# Nanobody design review: a Pseudomonas OmpR/PhoB-type domain

Target, an OmpR/PhoB-type domain-containing protein from Pseudomonas: MASNIPPWLQVNDLQPSETLRILNRIAAGAGHLAFSDLHLDPACREVSCDGRRIILKATSCRLLVALIVNPEQIVSRSALFEAVWGIHFDPGTKVLEVQLSYLRKVLVALGCSVRIHTHRGIGLSLHAQR

Starting nanobody, numbered sequentially along its chain: EVQLVESGGGLVQAGESLRLSCAASGSIASAISVGWYRQPPGKQREGVAAILSDGTPLYAESVKGRFAISKANAKNTVYLQMNSLRPEDTAVYYCKVFNERGAYWGQGTQVTVSS

In silico complex, binder last:
Amino acid sequence: MASNIPPWLQVNDLQPSETLRILNRIAAGAGHLAFSDLHLDPACREVSCDGRRIILKATSCRLLVALIVNPEQIVSRSALFEAVWGIHFDPGTKVLEVQLSYLRKVLVALGCSVRIHTHRGIGLSLHAQR
Amino acid sequence: EVQLVESGGGLVQAGESLRLSCAASGSIASAISVGWYRQPPGKQREGVAAILSDGTPLYAESVKGRFAISKANAKNTVYLQMNSLRPEDTAVYYCKVFNERGAYWGQGTQVTVSS
């Protein structure tokens, strides 16, 4: 019985998100995630680029995992609330935006080519720049 | 690892109030979120309210201004104050704790609002 899905991504939810379950299983099984020059070790919440390393807050790490396992694809706001806080509704508040702001500062501090794009009213995506 | 027991449901008239309680067998202070979901008759379960670890309350649009979520960490209990109840609030209400070990659910408590 292989069960490497992180506990914060529910397995016993009555309405499971198959996409997020699959992505979190891959993340747990890989032990290490990467996109372009950005590297993330979810177990220790360490994000790195070209030898520079930063330890993320737990909430921001869950946000980055949700984005990095589906690079260049839009992850909807509702999927992000599920992945980050385990809730199945969009409360219409700024709690996601606070985490986004912090994570953007981290990506700039790392000096990596990866950026988070906002698709207003829809969701977020992770992209590499030249 | 966390067992949850809901109480406080019942039959009420439209416009009345109810307070639901959810007693947890373990600490909820460090949970990522603690909240309430409901399943109306013949419908999918939907989110109602949640409290994040920093105490921030979040609400579904349909209940904003009418429902209030709170928690008492010392009692390992989360509450849902439901005011101005409507027939469409009729549902089985479930408590959920989401932590780093996973999601834990209660057995549910029935709320019926007659017109």
């Amino acid at each position: 019985m292989a069960s490497n899905i992180p506990p914060w991504l529910q397995v016993n939810d009555l309405q499971p998100s198959e996409t997020l379950r699959i992505l979190n299983r891959i993340a747990a099984g890989a032990g290490h995630l990467a996109f372009s020059d950005l590297h993330l070790d979810p177990a220790c919440r360490e994000v790195s680029c070209d030898g520079r390393r930063i330890i993320l807050k737990a909430t921001s790490c869950r946000l980055l995992v949700a984005l990095i396992v589906n690079p260049e694809q839009i992850v909807s706001r509702s999927a992000l609330f599920e992945a980050v806080w385990g809730i199945h509704f969009d409360p219409g508040t700024k709690v996601l935006e606070v985490q986004l702001s912090y994570l953007r500062k981290v990506l700039v501090a790392l000096g990596c080519s990866v950026r988070i794009h906002t698709h207003r009213g829809i969701g977020l995506s992770l992209h590499a720049q030249r | 690892e966390v067992q949850l027991v809901e109480s406080g449901g019942g039959l009420v008239q439209a416009g009345e109030s109810l307070r639901l309680s959810c007693a947890a067998s373990g600490s909820i202070a460090s949970a990522i979120s603690v909240g309430w979901y409901r399943q109306p008759p013949g419908k999918q379960r939907e989110g109602v309210a949640a409290i994040l670890s920093d105490g921030t309350p979040l609400y579904a649009e349909s209940v904003k201004g009418r429902f209030a979520i709170s928690k008492a960490n010392a009692k390992n209990t989360v509450y849902l104050q439901m005011n101005s109840l409507r027939p469409e609030d009729t549902a089985v209400y479930y408590c959920k704790v989401f932590n780093e070990r996973g999601a834990y659910w209660g057995q549910g408590t029935q709320v019926t609002v007659s017109s």

All structures and binding effects described here were computed, not measured.

## 1. Leu58→Ser

Leu58→Ser, in the binder's CDR2, weakened the modelled interaction, and the starting design remained the current lead. Leucine had lain against target Phe89, Pro91 and Val95, whereas serine reached only Pro91. Among several nearby rearrangements, binder Lys64 lost its hydrogen bond to the Pro91 backbone. Serine was probably too short to support this target loop.

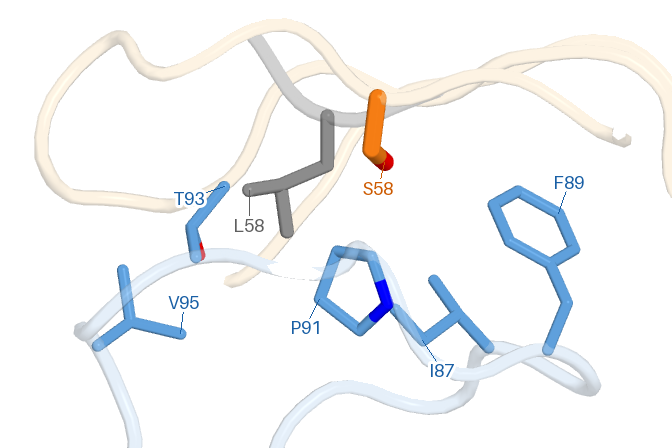
Leu58→Ser, with the old side chain gray, the new one orange and target residues, including Phe89, Pro91 and Val95, blue. In every panel, a dashed line is a polar contact in that particular model; the text counts only contacts that most of the models share.

## 2. Phe98→Ala

With Phe98→Ala in CDR3, predicted affinity rose, and this variant became the current lead. Phenylalanine had contacted target Trp85 and Gly86; alanine kept only Gly86. Binder Tyr37 gained contact with target Phe89, while binder Leu58 left target Val95. Removing the ring may have let the surrounding surfaces settle together more comfortably.

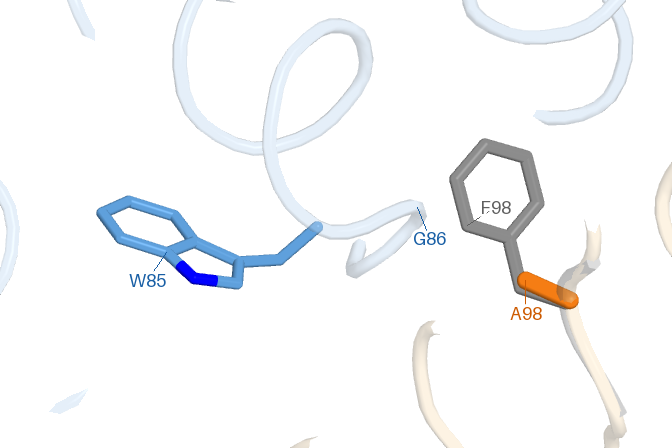
Phe98→Ala beside target Trp85 and Gly86, with the old binder laid onto the new pose.

## 3. Ser33→Asn

Ser33→Asn in CDR1 made predicted binding much weaker and was dropped. Serine had hydrogen-bonded to the backbone of target Trp85. Asparagine kept that bond, added another to the Gly86 backbone and touched target Ile87. These added contacts did not explain the loss, though the larger amide may have been cramped so near the target's main chain.

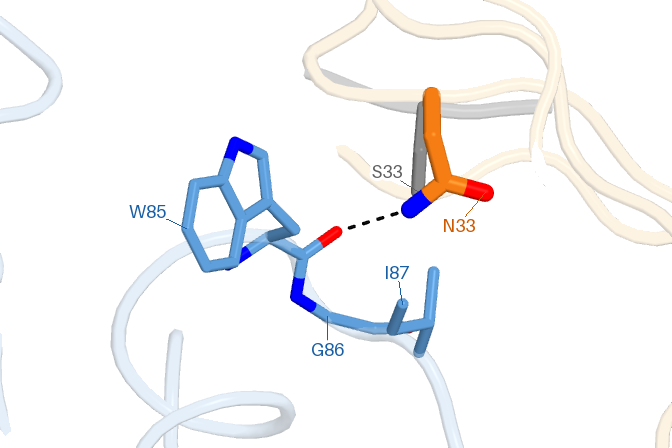
Ser33→Asn with target Trp85, Gly86 and Ile87.

## 4. Leu52→Met, Arg101→Lys and Ala103→Val

Predicted affinity fell sharply when Leu52→Met in CDR2 was combined with Arg101→Lys and Ala103→Val in CDR3. In the current lead, these positions respectively rested on target Trp85, grazed Arg21 and lay against Ser17. The variant could not be placed reliably on the target, so its contacts were unknown. No single change could be blamed, and none was kept.

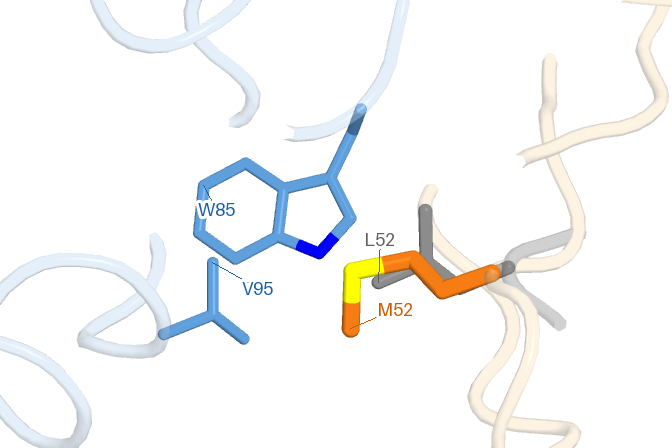
Leu52→Met with target Trp85 and Val95.

## 5. Arg101→Glu

The CDR3 charge reversal Arg101→Glu was predicted to be harmless but brought no gain, so arginine stayed. Both side chains only brushed target Arg21. Glutamate might have been expected to attract that arginine, but no salt bridge appeared, suggesting that the position was too peripheral for its charge to matter.

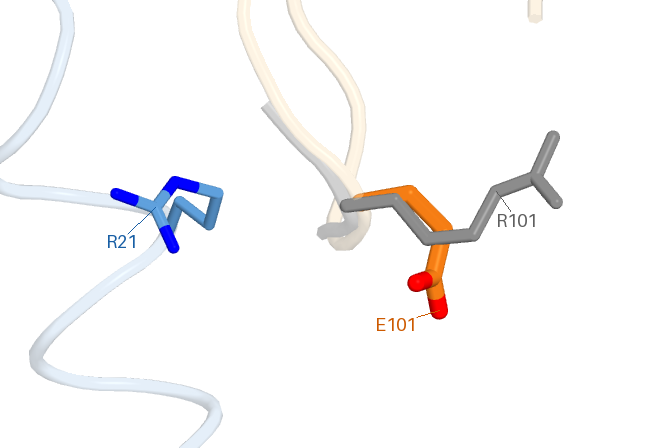
Arg101→Glu near target Arg21.

## 6. Leu52→Ile, Asn99→Asp and Glu100→Thr

Together, Leu52→Ile, Asn99→Asp and Glu100→Thr strengthened the modelled interaction, and all three passed into the current lead. In CDR2, isoleucine sat on target Trp85 as leucine had. In CDR3, position 99 still only skimmed target Leu20.

The clearest difference was at binder position 100: glutamate had been loosely near target Leu20, Arg21 and Asn24, while threonine settled against Leu20 and Asn24. Its methyl and hydroxyl groups plausibly suited this partly nonpolar, partly polar patch, but no variant isolated its contribution.

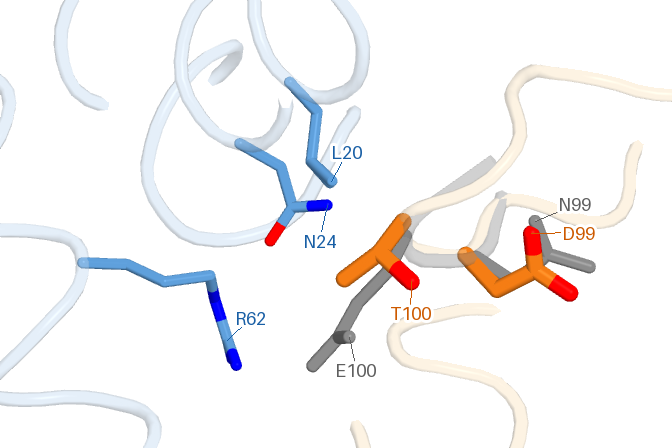
Glu100→Thr and Asn99→Asp with target Leu20, Asn24 and Arg62.

## 7. Ile32→Leu

Ile32→Leu in CDR1 was predicted to be harmful and was not retained. Both isomers contacted target Leu20, Arg62 and Trp85. Elsewhere, binder Leu58 lost target Phe89 and binder Ala103 lost target Ser17, although contacts formed with target Val95 and Gly86. Moving the side chain's branch point may have altered how the wider interface fitted.

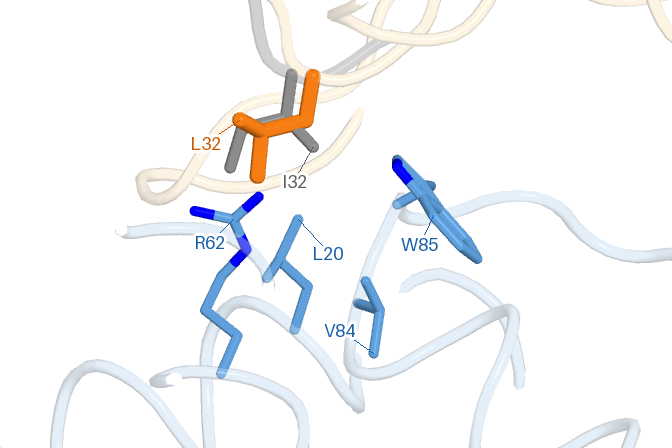
Ile32→Leu among target Leu20, Arg62, Val84 and Trp85.

## 8. Ser53→Arg, Leu58→Asp and Arg101→Asn

Predicted binding was far weaker with Ser53→Arg, Leu58→Asp and Arg101→Asn, and the current lead stood. Binder Ser53 and Arg101 had made only glancing contact with target Thr59 and Arg21, while Leu58 had covered target Phe89 and Pro91. No dependable binding arrangement emerged for the variant. A carboxylate beside those nonpolar rings could have been costly, as could the bulk at position 53, but the effects could not be separated.

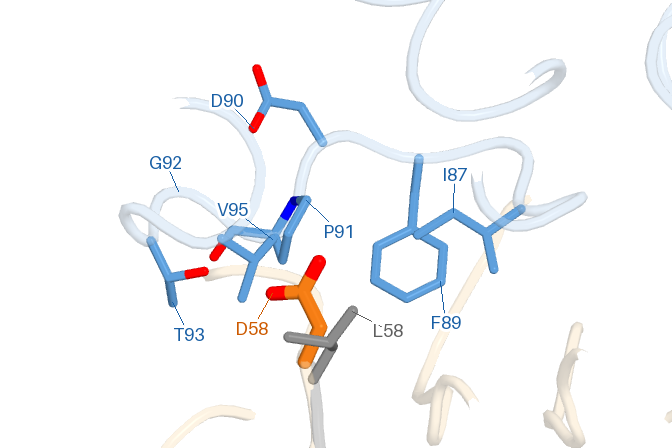
Leu58→Asp near target Phe89, Pro91 and Thr93, with the variant laid onto the earlier design's pose.

## 9. Ser33→Thr

Ser33→Thr lowered predicted affinity, so serine was kept. Threonine preserved the hydrogen bond to the target's Trp85 backbone and added contact with Ile87. Binder Ile52 gained target Val95, while binder Ala103 lost target Ser17. As with asparagine, a larger residue reached Ile87 yet fared worse, which suggested little spare room here.

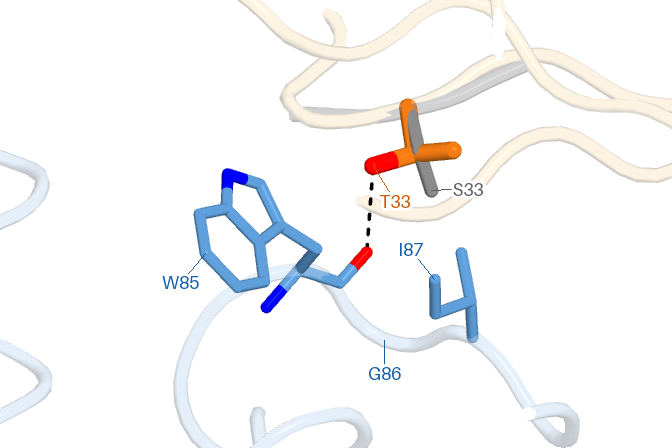
Ser33→Thr beside target Trp85, Gly86 and Ile87.

## 10. Asp99→Leu

After Asp99→Leu in CDR3, the modelled interaction was essentially unchanged, and the current lead kept aspartate. Neither residue did more than graze target Leu20. A hydrophobic side chain probably offered nothing because it lay too far away to be buried against the target.

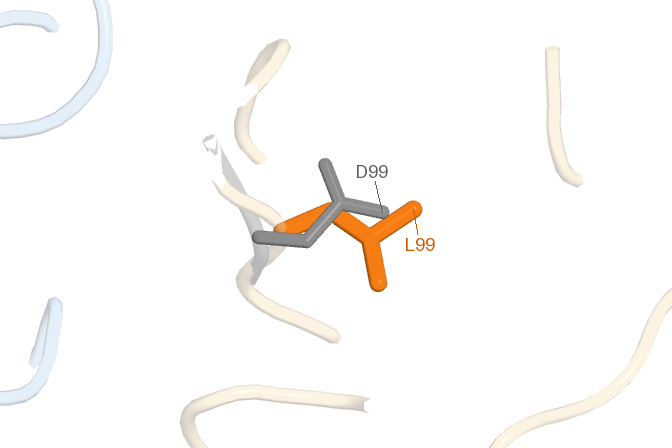
Asp99→Leu, with no target residue close enough to be drawn.

## 11. Leu58→Ser

Leu58→Ser, now made in the current lead, caused a large fall in predicted affinity and was discarded. Serine again held target Pro91 but lost Phe89, and binder Lys64 again lost its bond to the Pro91 backbone. Binder Ala103 also parted from target Ser17. The repeat in a second background suggested that position 58 helped hold the target loop within reach of Lys64.

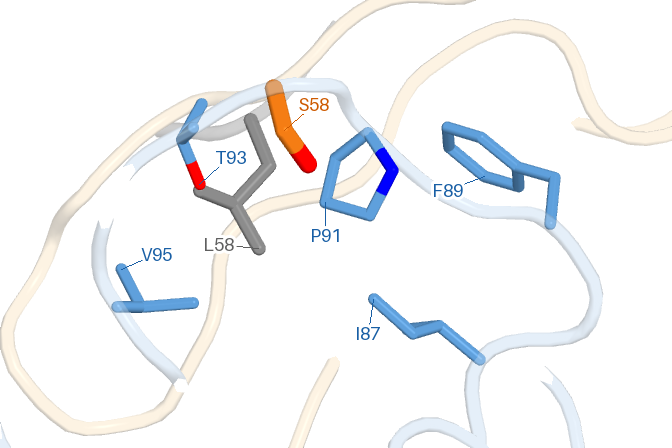
Leu58→Ser with target Ile87, Phe89, Pro91, Thr93 and Val95.

## 12. Ala98→Tyr

The modelled interaction got weaker with Ala98→Tyr, and alanine stayed. In the current lead, alanine only lightly touched target Trp85 and Gly86; tyrosine pressed against both, and the binder shifted. Despite gains at target Val95 and His88, binder Ile32, Thr100 and Ala103 lost target Leu20, Asn24 and Ser17, respectively. Taken with the phenylalanine result, this implied that an aromatic ring here made local contact at the expense of overall fit.

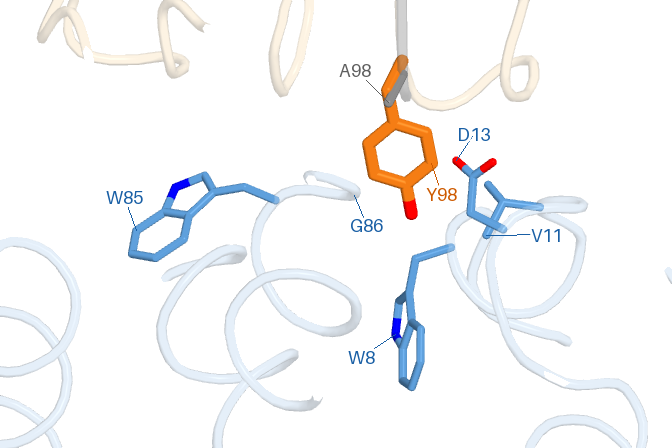
Ala98→Tyr near target Trp8, Val11, Asp13, Trp85 and Gly86, with the old binder laid onto the new pose.

## 13. Ile32→Val, Arg101→Met and Ala103→Phe

The combination of Ile32→Val, Arg101→Met and Ala103→Phe gave weaker predicted binding and was set aside. Valine retained isoleucine's contacts with target Leu20, Arg62 and Trp85, methionine stayed at the fringe of Arg21, and phenylalanine added Leu20 to alanine's contact with Ser17. The contacts offered no clear cause. Valine may have filled its site less fully, or phenylalanine may have been too bulky.

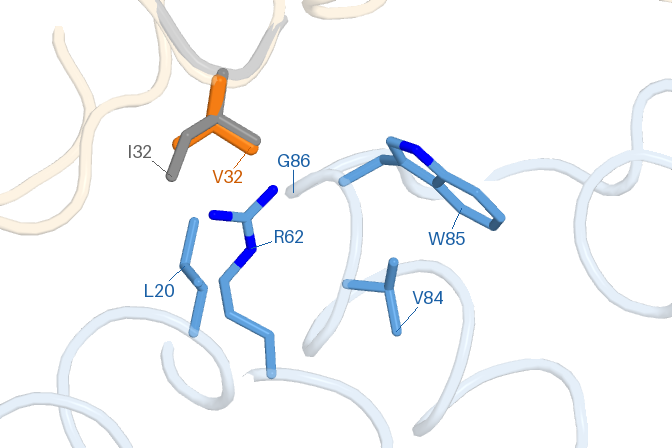
Ile32→Val with target residues including Leu20, Arg62 and Trp85.

## 14. Ala50→Trp, Thr56→Val and Tyr59→Gly

Ala50→Trp, Thr56→Val and Tyr59→Gly, all in CDR2, were together predicted to be very harmful and were not adopted. Tryptophan extended alanine's contact with target Phe89 to Ile87, valine just reached target Val95, and position 59 remained marginal to Phe89 and Pro91. The binder moved, losing its Lys64 bond to target Pro91 and its Ala103 contact with target Ser17. The indole may have wedged the surfaces apart, or glycine may have loosened the binder's backbone.

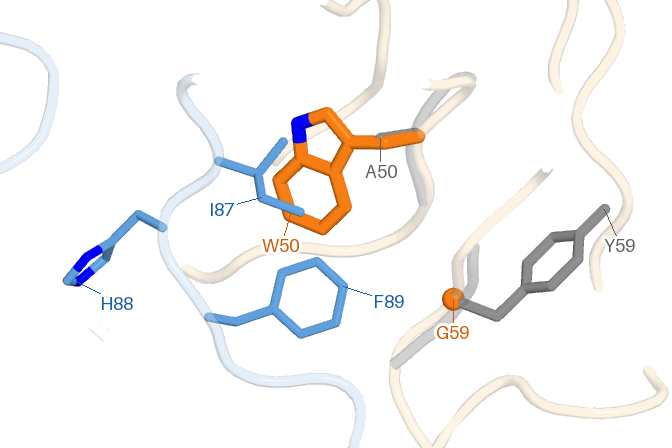
Ala50→Trp and Tyr59→Gly with target Ile87, His88 and Phe89.

## 15. Leu58→Gln

Leu58→Gln left predicted affinity about level, and leucine remained in the current lead. Glutamine gave up target Phe89 but kept Pro91 and hydrogen-bonded to Thr93, while binder Ile52 gained target Val95. Unlike serine, it preserved the binder's Lys64 bond. Losing Phe89 here thus seemed tolerable when a side chain had enough reach to engage the loop another way.

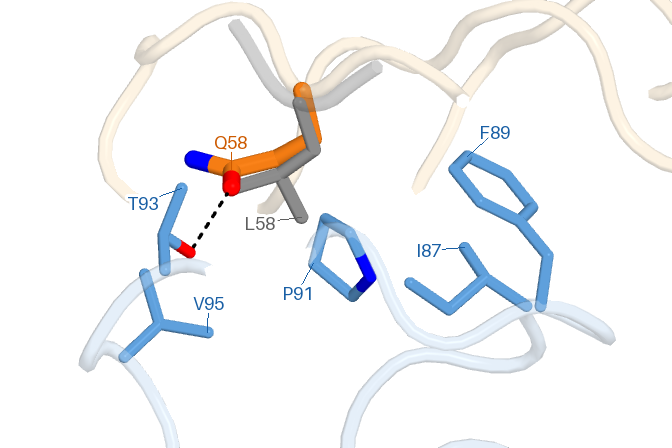
Leu58→Gln with target residues including Phe89, Pro91 and Thr93.

## 16. Ser53→Trp

With Ser53→Trp in CDR2, the modelled interaction became much weaker, and the change was rejected. Both residues scarcely met target Thr59, and the only other difference was added contact between binder Ala98 and target Gly86. The contacts left so large a loss unexplained.

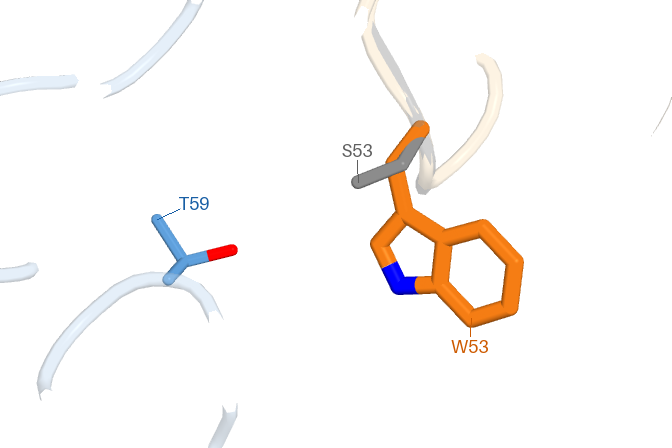
Ser53→Trp near target Thr59.

## The final design and what the predictions favor

The best design was variant 6, which carried Leu52→Ile, Phe98→Ala, Asn99→Asp and Glu100→Thr. Its predicted binding was far stronger than the starting design's, and its interface was modelled with confidence.

Final sequence: EVQLVESGGGLVQAGESLRLSCAASGSIASAISVGWYRQPPGKQREGVAAIISDGTPLYAESVKGRFAISKANAKNTVYLQMNSLRPEDTAVYYCKVADTRGAYWGQGTQVTVSS

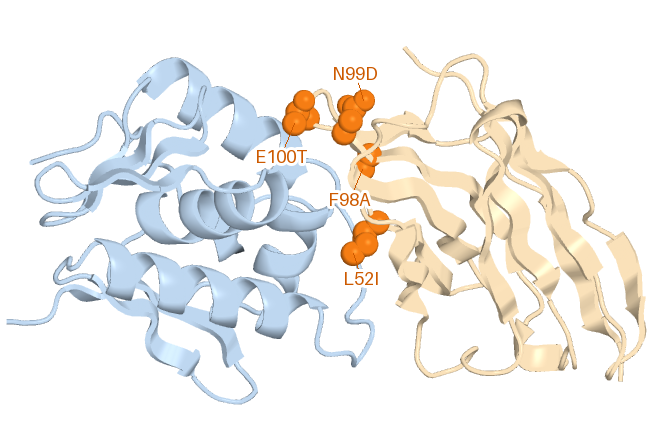
The whole final complex, with the target pale blue, the binder pale orange and side chains that differ from the start as orange spheres.

The predictions favored a binder that followed the target closely from Trp85 to Pro91. Binder Ser33, Lys96, Tyr37 and Lys64 hydrogen-bonded to the backbone of target Trp85, Gly86, His88 and Pro91, respectively, although only Ser33 among them was varied. Nonpolar packing surrounded these bonds: binder Ile32 and Ile52 covered target Trp85, and binder Tyr37, Ala50 and Leu58 met target Phe89. Alongside, binder Thr100 lay on target Leu20 and Asn24, and binder Ala103 on target Ser17.

On the binder, the predictions preferred isoleucine at 32, small residues at 33 and 98, and the reach of leucine or glutamine at 58. Ile52 and Thr100 were supported only as part of a combination, while positions 99 and 101 tolerated changes of charge. The changes to avoid were enlarging Ser33, shortening Leu58 to serine, and placing an aromatic ring at 98 or tryptophan at 53; bulk at 50 and 103 was suspect but never tested alone. Overall, the predictions favored compact side chains near the target's backbone over larger ones that merely added contacts.